User: The target is a Pseudomonadota acyl carrier protein, and the binder is a nanobody. How does the starting design sit?

Target: METLNSVKAILGTTLHLGDRIESLTPDSQLLGAIPELDSMAVVSLITSLEEHYGFAIDDDEISADTFATLGSLVDFVDRKLAS

Starting design: DVQLVESGGGLVQPGGSLRLSCAASGFTFSSYTMGWFRQAPGKEREFIGAISGSGGSTYYAISERGRFTISRDNSKNTLYLQMNSLRPEDTAVYYCAALNADGVRNNLSFLYDYWGQGTLVTVSS

Co-folded model of the target and the binder:
Amino acid sequence: METLNSVKAILGTTLHLGDRIESLTPDSQLLGAIPELDSMAVVSLITSLEEHYGFAIDDDEISADTFATLGSLVDFVDRKLAS
Amino acid sequence: DVQLVESGGGLVQPGGSLRLSCAASGFTFSSYTMGWFRQAPGKEREFIGAISGSGGSTYYAISERGRFTISRDNSKNTLYLQMNSLRPEDTAVYYCAALNADGVRNNLSFLYDYWGQGTLVTVSS
Repeated sequence: METLNSVKAILGTTLHLGDRIESLTPDSQLLGAIPELDSMAVVSLITSLEEHYGFAIDDDEISADTFATLGSLVDFVDRKLAS
Repeated sequence: DVQLVESGGGLVQPGGSLRLSCAASGFTFSSYTMGWFRQAPGKEREFIGAISGSGGSTYYAISERGRFTISRDNSKNTLYLQMNSLRPEDTAVYYCAALNADGVRNNLSFLYDYWGQGTLVTVSS
């Protein structure tokens, strides 16, 4: 619950979605479905997650699947926090 | 429409050299970081290196240090890969790709927006 809300906030800020972020659920598709989520935005999102949570994200930890849905992104963040 | 078209692949003997080209159209070439990747049979796609939009910065995978040189000519919308001292292990399909972002994480293939069809390089006696 708390991770979902924090990730939604970061995503909304990074992509400048405004109130549109409120409609996203864990099943919502991200990469390939939201035009604002281009390669520059993914890099910015990764950096924002690292800064917010205080962890480092290595290149071998992420793939297109990581950013497929809001749920997959939240699951990734939860796994990073548990390790 | 965006197009990236690789050329220059072929059969070469071990120790030989090849220069690959990637002709770009449909986007502002000088605004994109360009990357080279390759995929050998049965293996995952492997990052070779990248070059900044201006051509001022180049980035190479550690494994390719010293044998391969990336360059670009923005006046011709063309990216190059000079490969020297080729070995049978370099046999692969070579791809160029375009990334609309600076510098960071340019080795992550899933971030590249546009891809060429690939050109086959075979290094064999």

Reply: All structures and binding effects here are computed, not measured. Numbering is sequential along each chain: the binder residues discussed lie in CDR3, from 99 to 113, and lower numbers belong to the target.

Arg105 forms salt bridges with target Glu50 and Asp59, rests against Ile46 and hydrogen-bonds to the Ile57 backbone. Asn107 hydrogen-bonds to Asp59, and Asp113 to Ser39. Ala101 touches Met40, Leu108 meets Asp59 and Ile62, Phe110 covers Ile62, Ser63, Ala64 and Phe67, and Leu111 lies against Ser39 and Val42. This design is the initial baseline.

User: Asn107Lys and Leu111Gln replace residues touching target Asp59, Ser39 and Val42. Does this mutant gain or lose affinity?

Reply: It is predicted to lose affinity, and has no reliable modelled pose. Lysine might suit an acidic neighbour, but polar glutamine may be a poor partner for Val42. Their effects cannot be separated.

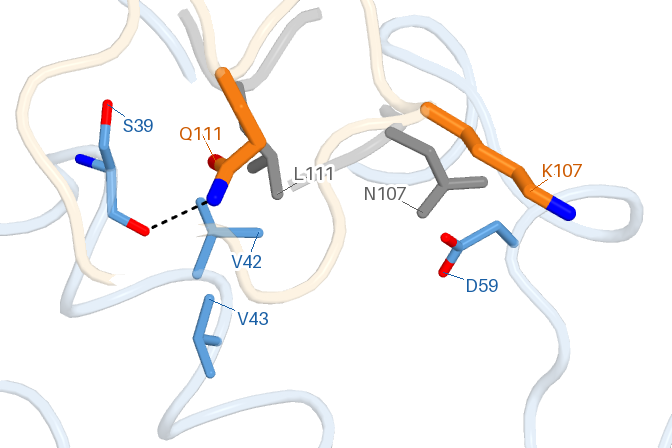
Leu111Gln and Asn107Lys near target Ser39, Val42 and Asp59, with old side chains gray, new ones orange and target residues blue. Each close-up shows one of several predicted models, with close polar atoms joined by dashes; the text counts only contacts that most of the models share.

User: Tag Asn100Asp with Leu111Tyr as better, worse or a tie. Asn100 grazes target Ser39 and Met40, while Leu111 meets Ser39 and Val42.

Reply: Far worse, by prediction. Its placement is uncertain, but tyrosine may be too bulky, and the added negative charge may suit this acidic target poorly.

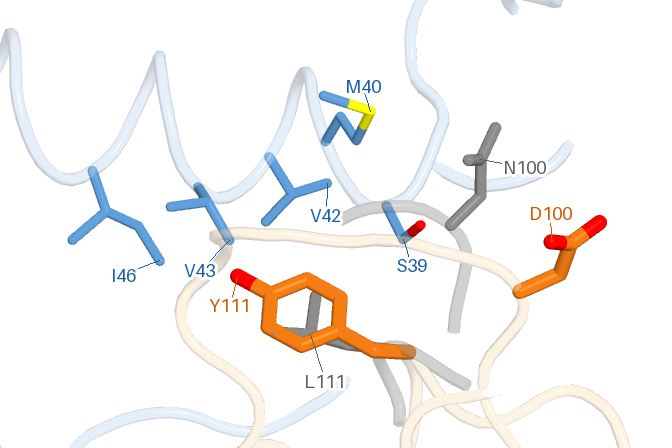
Leu111Tyr and Asn100Asp beside target Ser39, Met40 and Val42.

User: If the binder carried Asn100Ile, beside target Ser39 and Met40, and Phe110Tyr, on the patch around Phe67, would binding get stronger?

Reply: No, it is expected to weaken greatly, and no dependable pose emerges. Burying tyrosine's hydroxyl in a largely nonpolar patch could be costly, though isoleucine may contribute.

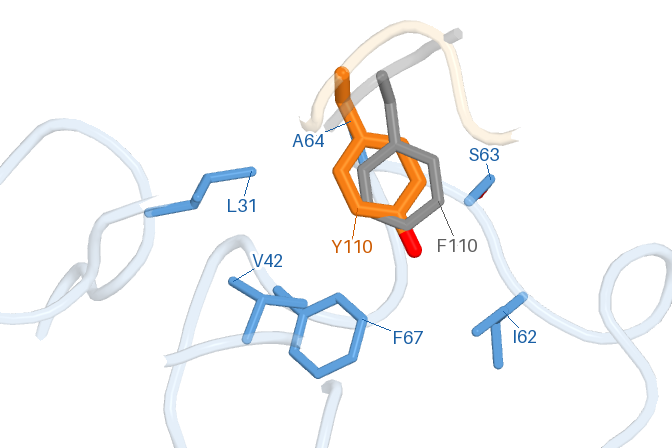
Phe110Tyr among target Ile62, Ser63, Ala64 and Phe67.

User: Would Asn106Val with Asn107Ser bind weaker or stronger than the baseline? Asn106 has no consistent target contact, and Asn107 hydrogen-bonds to Asp59.

Reply: Much stronger, the prediction says, so this becomes the baseline. Ser107 keeps the Asp59 bond, and Val106 still has no regular partner. Arg105 trades target Ile46 for Val43, Phe110 gains Leu31, and Ala101 leaves Met40. The contacts do not readily explain the gain; the pair may favor a better loop shape.

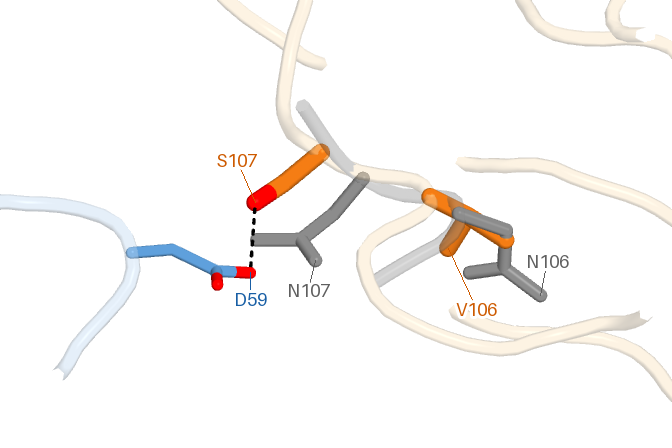
Asn107Ser and Asn106Val with target Asp59.

User: Leu99 skims target Ser39, and Phe110 now touches Leu31, Val42, Ser63, Ala64 and Phe67. Does Leu99Tyr with Phe110Ile gain or lose affinity?

Reply: Predicted affinity falls sharply. Tyr99 settles against Ser39, but Ile110 retains only Leu31 and Phe67. A short, branched side chain probably cannot cover what the flat ring does, although tyrosine may share the blame.

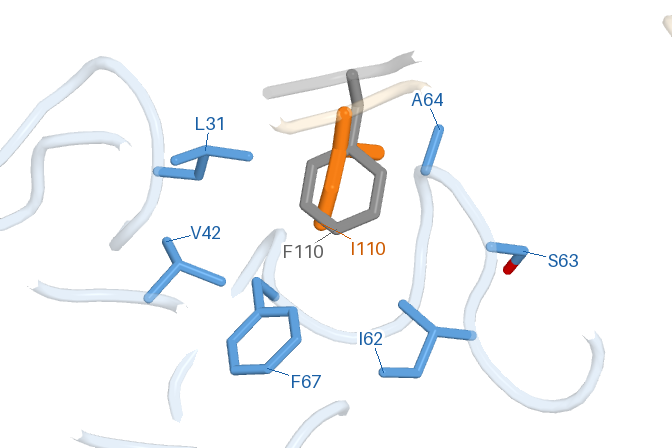
Phe110Ile facing target Leu31, Val42, Ser63, Ala64 and Phe67.

User: Phe110Val changes that same ring, and Leu111Met changes a residue that touches target Val42 and bonds to Ser39 through its backbone. Better, worse or a tie?

Reply: Far worse in the computation, with no clear placement. Valine may leave the Phe67 patch underfilled, while flexible methionine may fit less snugly than leucine.

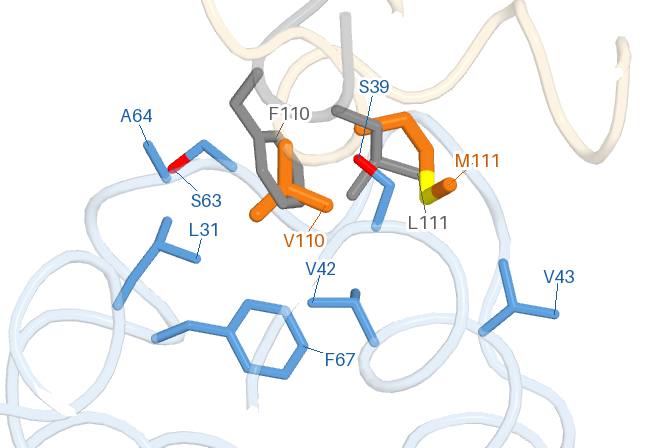
Phe110Val and Leu111Met near target Leu31, Ser39, Val42 and Phe67.

User: Would Leu99Ser with Val104Met strengthen binding? Leu99 only brushes target Ser39, and Val104 rests on Val43.

Reply: Yes, modelled binding gets stronger, and both mutations join the baseline. Ser99 hydrogen-bonds to Ser39, and Met104 keeps the Val43 contact. Binder Asn100 gains hydrogen bonds to Asp38 and Ser39, while Ser107 lets go of Asp59, Arg105 of Val43, and Phe110 of Leu31. A small polar residue at 99 plausibly lets the loop settle around Ser39, but methionine could matter too.

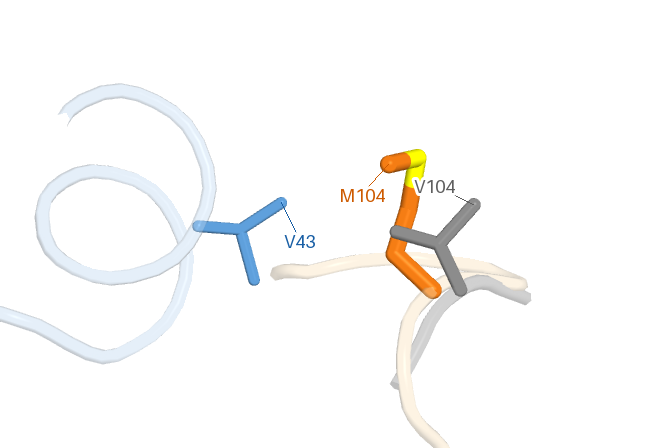
Val104Met beside target Val43.

User: Arg105 makes salt bridges to target Glu50 and Asp59, and Leu108 lies against Asp59 and Ile62. Is Arg105Tyr with Leu108Phe weaker or stronger than the baseline?

Reply: Much weaker, by prediction, and without a trustworthy pose. Neutral tyrosine cannot make salt bridges, and phenylalanine may fit leucine's space poorly.

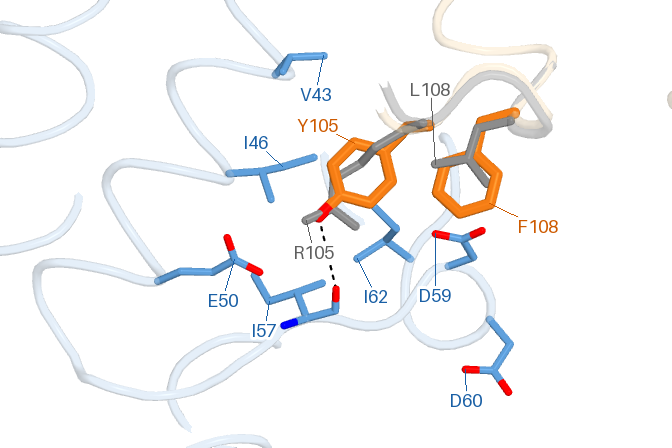
Arg105Tyr and Leu108Phe near target Glu50, Asp59 and Ile62.

User: Pair Arg105Tyr instead with Asp113Gln, where the aspartate bonds to the side chain and backbone of target Ser39. Is affinity gained or lost?

Reply: Computed affinity drops. Tyr105 keeps Ile46, Asp59 and the Ile57 backbone bond and adds Ile62, but the salt bridges disappear. Gln113 hardly reaches Ser39, and binder Ser99 and Asn100 lose their bonds to it. Both polar anchors appear to suffer.

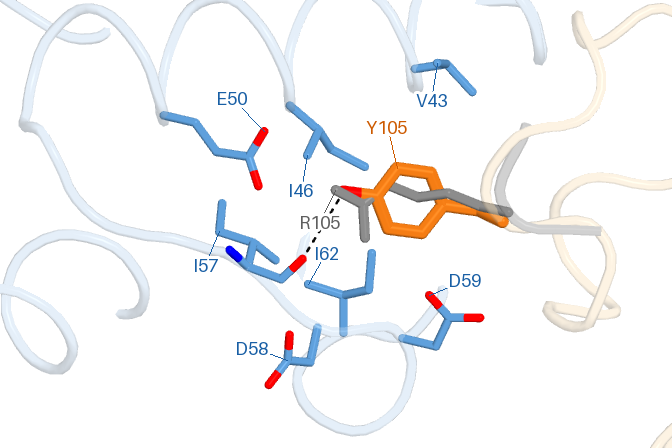
Arg105Tyr among target Ile46, Glu50, Ile57 and Asp59.

User: Asn100 now bonds to target Asp38, Ser39 and the Met40 backbone, while Leu108 meets Asp59 and Ile62. Is Asn100Gly with Leu108His better, worse or tied?

Reply: It is predicted to be far worse. Gly100 keeps only a backbone bond to Ser39, and His108 replaces leucine's packing with a bond to the Asp59 backbone. That probably cannot repay the lost amide bonds and nonpolar contact.

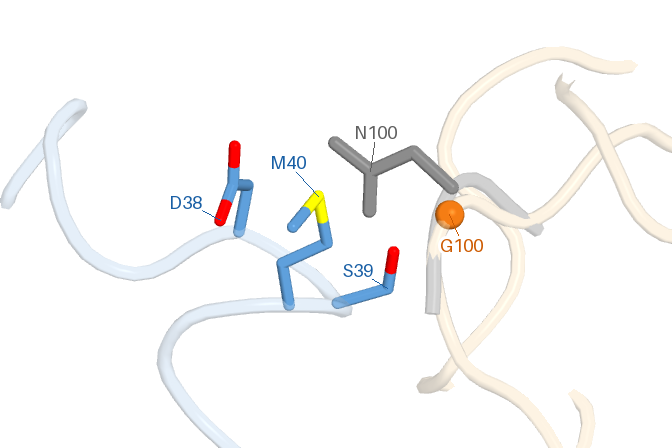
Asn100Gly beside target Asp38, Ser39 and Met40.

User: Would binding strengthen with Asn100Asp, in that same network, and Ala101Phe? Ala101 touches target Ser39 and bonds to it through its backbone.

Reply: No, it is expected to weaken. Phe101 lies against Ser39 and Met40, but Asp100 holds no lasting contact. Aspartate lacks asparagine's side-chain hydrogen-bond donor and may be repelled by target Asp38, though the new ring could also displace it.

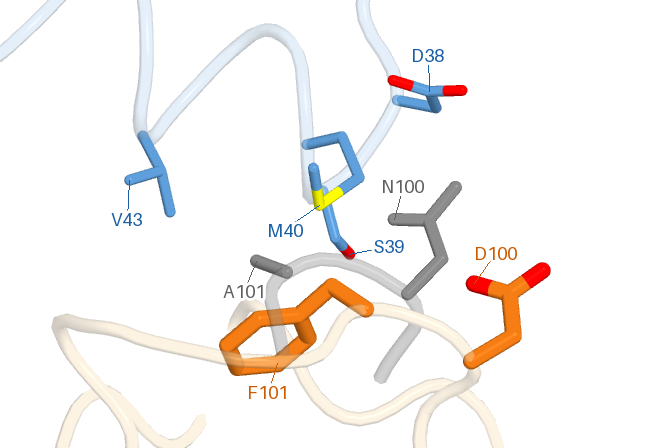
Ala101Phe and Asn100Asp near target Asp38, Ser39 and Met40.

User: Would Asn100Ser with Leu108Gly bind weaker or stronger? The old residues contact target Asp38 through Met40, and Asp59 and Ile62, respectively.

Reply: Far weaker in the prediction, which leaves the pose unresolved. Serine may be too short for asparagine's bonds, while glycine removes a packing side chain and may loosen the loop.

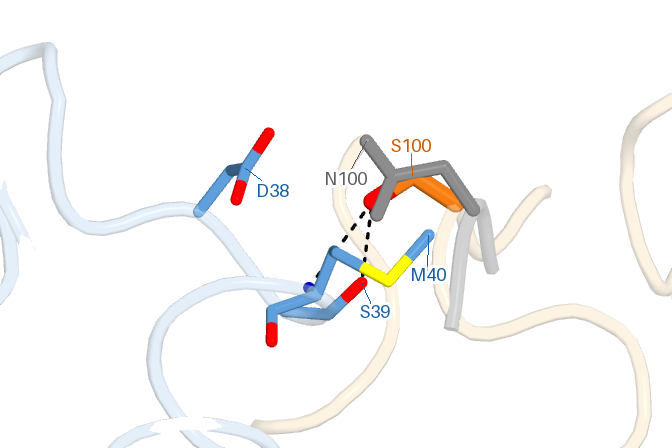
Asn100Ser with target Asp38, Ser39 and Met40.

User: Ser99 bonds to target Ser39, and Leu108 sits on Asp59 and Ile62. Tell me whether Ser99Asp with Leu108Trp gains or loses affinity.

Reply: It loses a great deal of predicted affinity, and its contacts cannot be assigned reliably. Negative charge near target Asp38 and an oversized ring at 108 are both plausible causes.

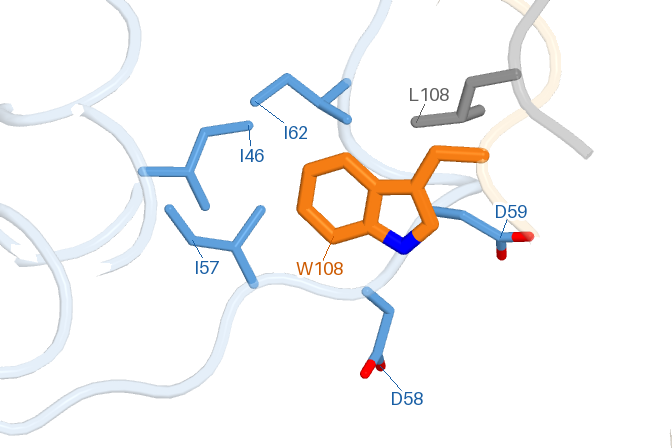
Leu108Trp near target Ile46, Asp59 and Ile62.

User: How would you tag Phe110Leu with Asp113Ser: better, worse or tie? Phe110 covers target Ile62, Ser63, Ala64 and Phe67, and Asp113 bonds to Ser39.

Reply: Far worse, as modelled. Leu110 keeps most of the patch, exchanging Ile62 for Val42. Ser113 only grazes Ser39, binder Ser99 loses its bond there, and Asn100 loses Asp38. The frayed polar network may matter as much as the missing ring.

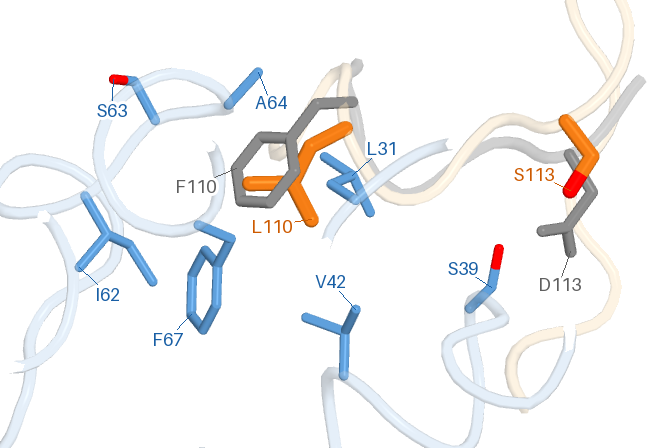
Phe110Leu and Asp113Ser with target Ser39, Val42, Ile62 and Phe67.

User: If the binder carried Ala101Phe, at its contact with target Ser39, and Leu108Arg, against Asp59 and Ile62, would it bind more strongly?

Reply: No, predicted binding weakens greatly, with no convincing pose. Arginine might seem suited to Asp59, but this spot may need compact nonpolar packing. Extra bulk at 101 could add to the cost.

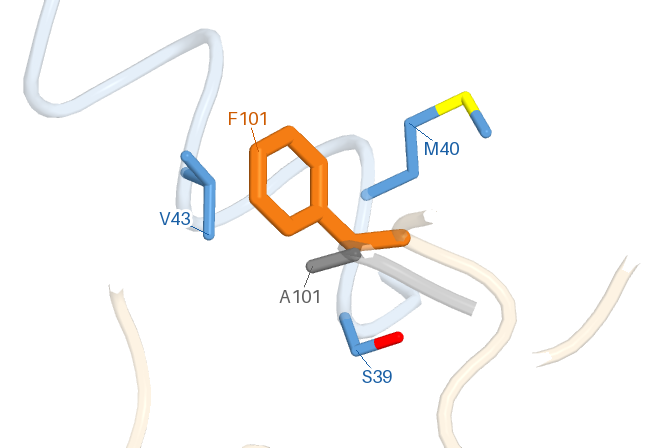
Ala101Phe beside target Ser39, Met40 and Val43.

User: Combine Ala101Phe with Arg105Tyr, altering the contact with target Ser39 and the bridges to Glu50 and Asp59. Weaker or stronger?

Reply: Much weaker, according to the computation. Phe101 touches Val43 instead of Ser39, and binder Met104 loses Val43. Tyr105 packs against Ile46, Asp59 and Ile62 without salt bridges. Lost charge pairing and a displaced methionine may both contribute.

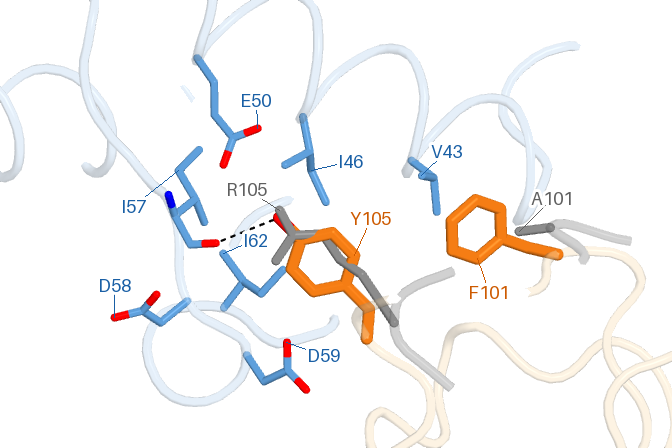
Arg105Tyr and Ala101Phe near target Val43, Ile46, Glu50 and Asp59.

User: Ser99Asp and Asn100Leu replace residues bonded to target Ser39 and, for Asn100, Asp38 and Met40 too. Does affinity rise or fall?

Reply: It is predicted to fall steeply. Asp99 finds no stable partner, Leu100 merely brushes Ser39 and Met40, and binder Ala101 loses its backbone bond to Ser39. This stretch seems to need neutral polar side chains.

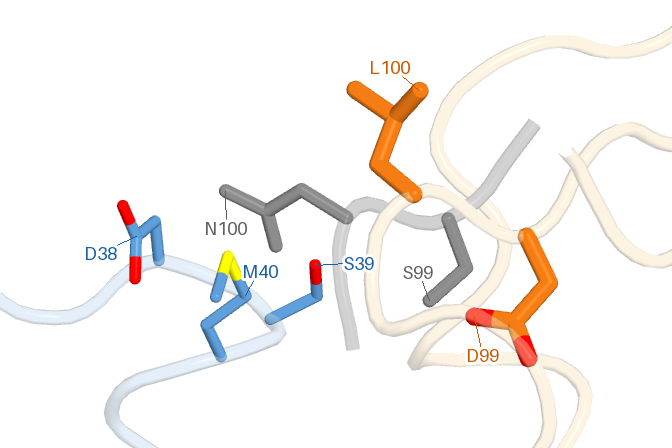
Asn100Leu and Ser99Asp beside target Asp38, Ser39 and Met40.

User: Which design ranks best overall?

Reply: The one carrying Leu99Ser, Val104Met, Asn106Val and Asn107Ser. Its predicted binding is far better than the starting design's, with moderate confidence in the modelled interface.

Final design: DVQLVESGGGLVQPGGSLRLSCAASGFTFSSYTMGWFRQAPGKEREFIGAISGSGGSTYYAISERGRFTISRDNSKNTLYLQMNSLRPEDTAVYYCAASNADGMRVSLSFLYDYWGQGTLVTVSS

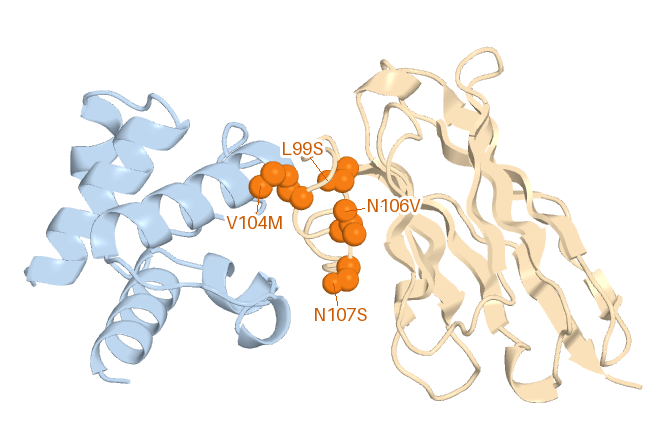
The whole final complex, with the target pale blue, the binder pale orange and side chains that differ from the start as orange spheres.

User: What does this target want from a binder?

Reply: The predictions favor a CDR3 that combines hydrogen bonds, charge pairing and nonpolar packing. Around target Asp38 and Ser39, they favor small polar Ser99, the amide of Asn100, compact Ala101 and the carboxylate of Asp113. Opposite Glu50 and Asp59, they favor positive Arg105. For packing, they favor Met104 on Val43, Leu108 on Ile62, Leu111 on Val42 and a plain phenyl ring at 110 against Phe67. Val106 and Ser107 are favored together, perhaps for loop shape.

Because the mutations come in pairs, each single-position preference is an inference. With that caution, the predictions argue against negative charge at 99 or 100, a bulky ring at 101, losing the charge at 105 or 113, replacing the leucine at 108 or 111, and shrinking Phe110 or giving it a hydroxyl.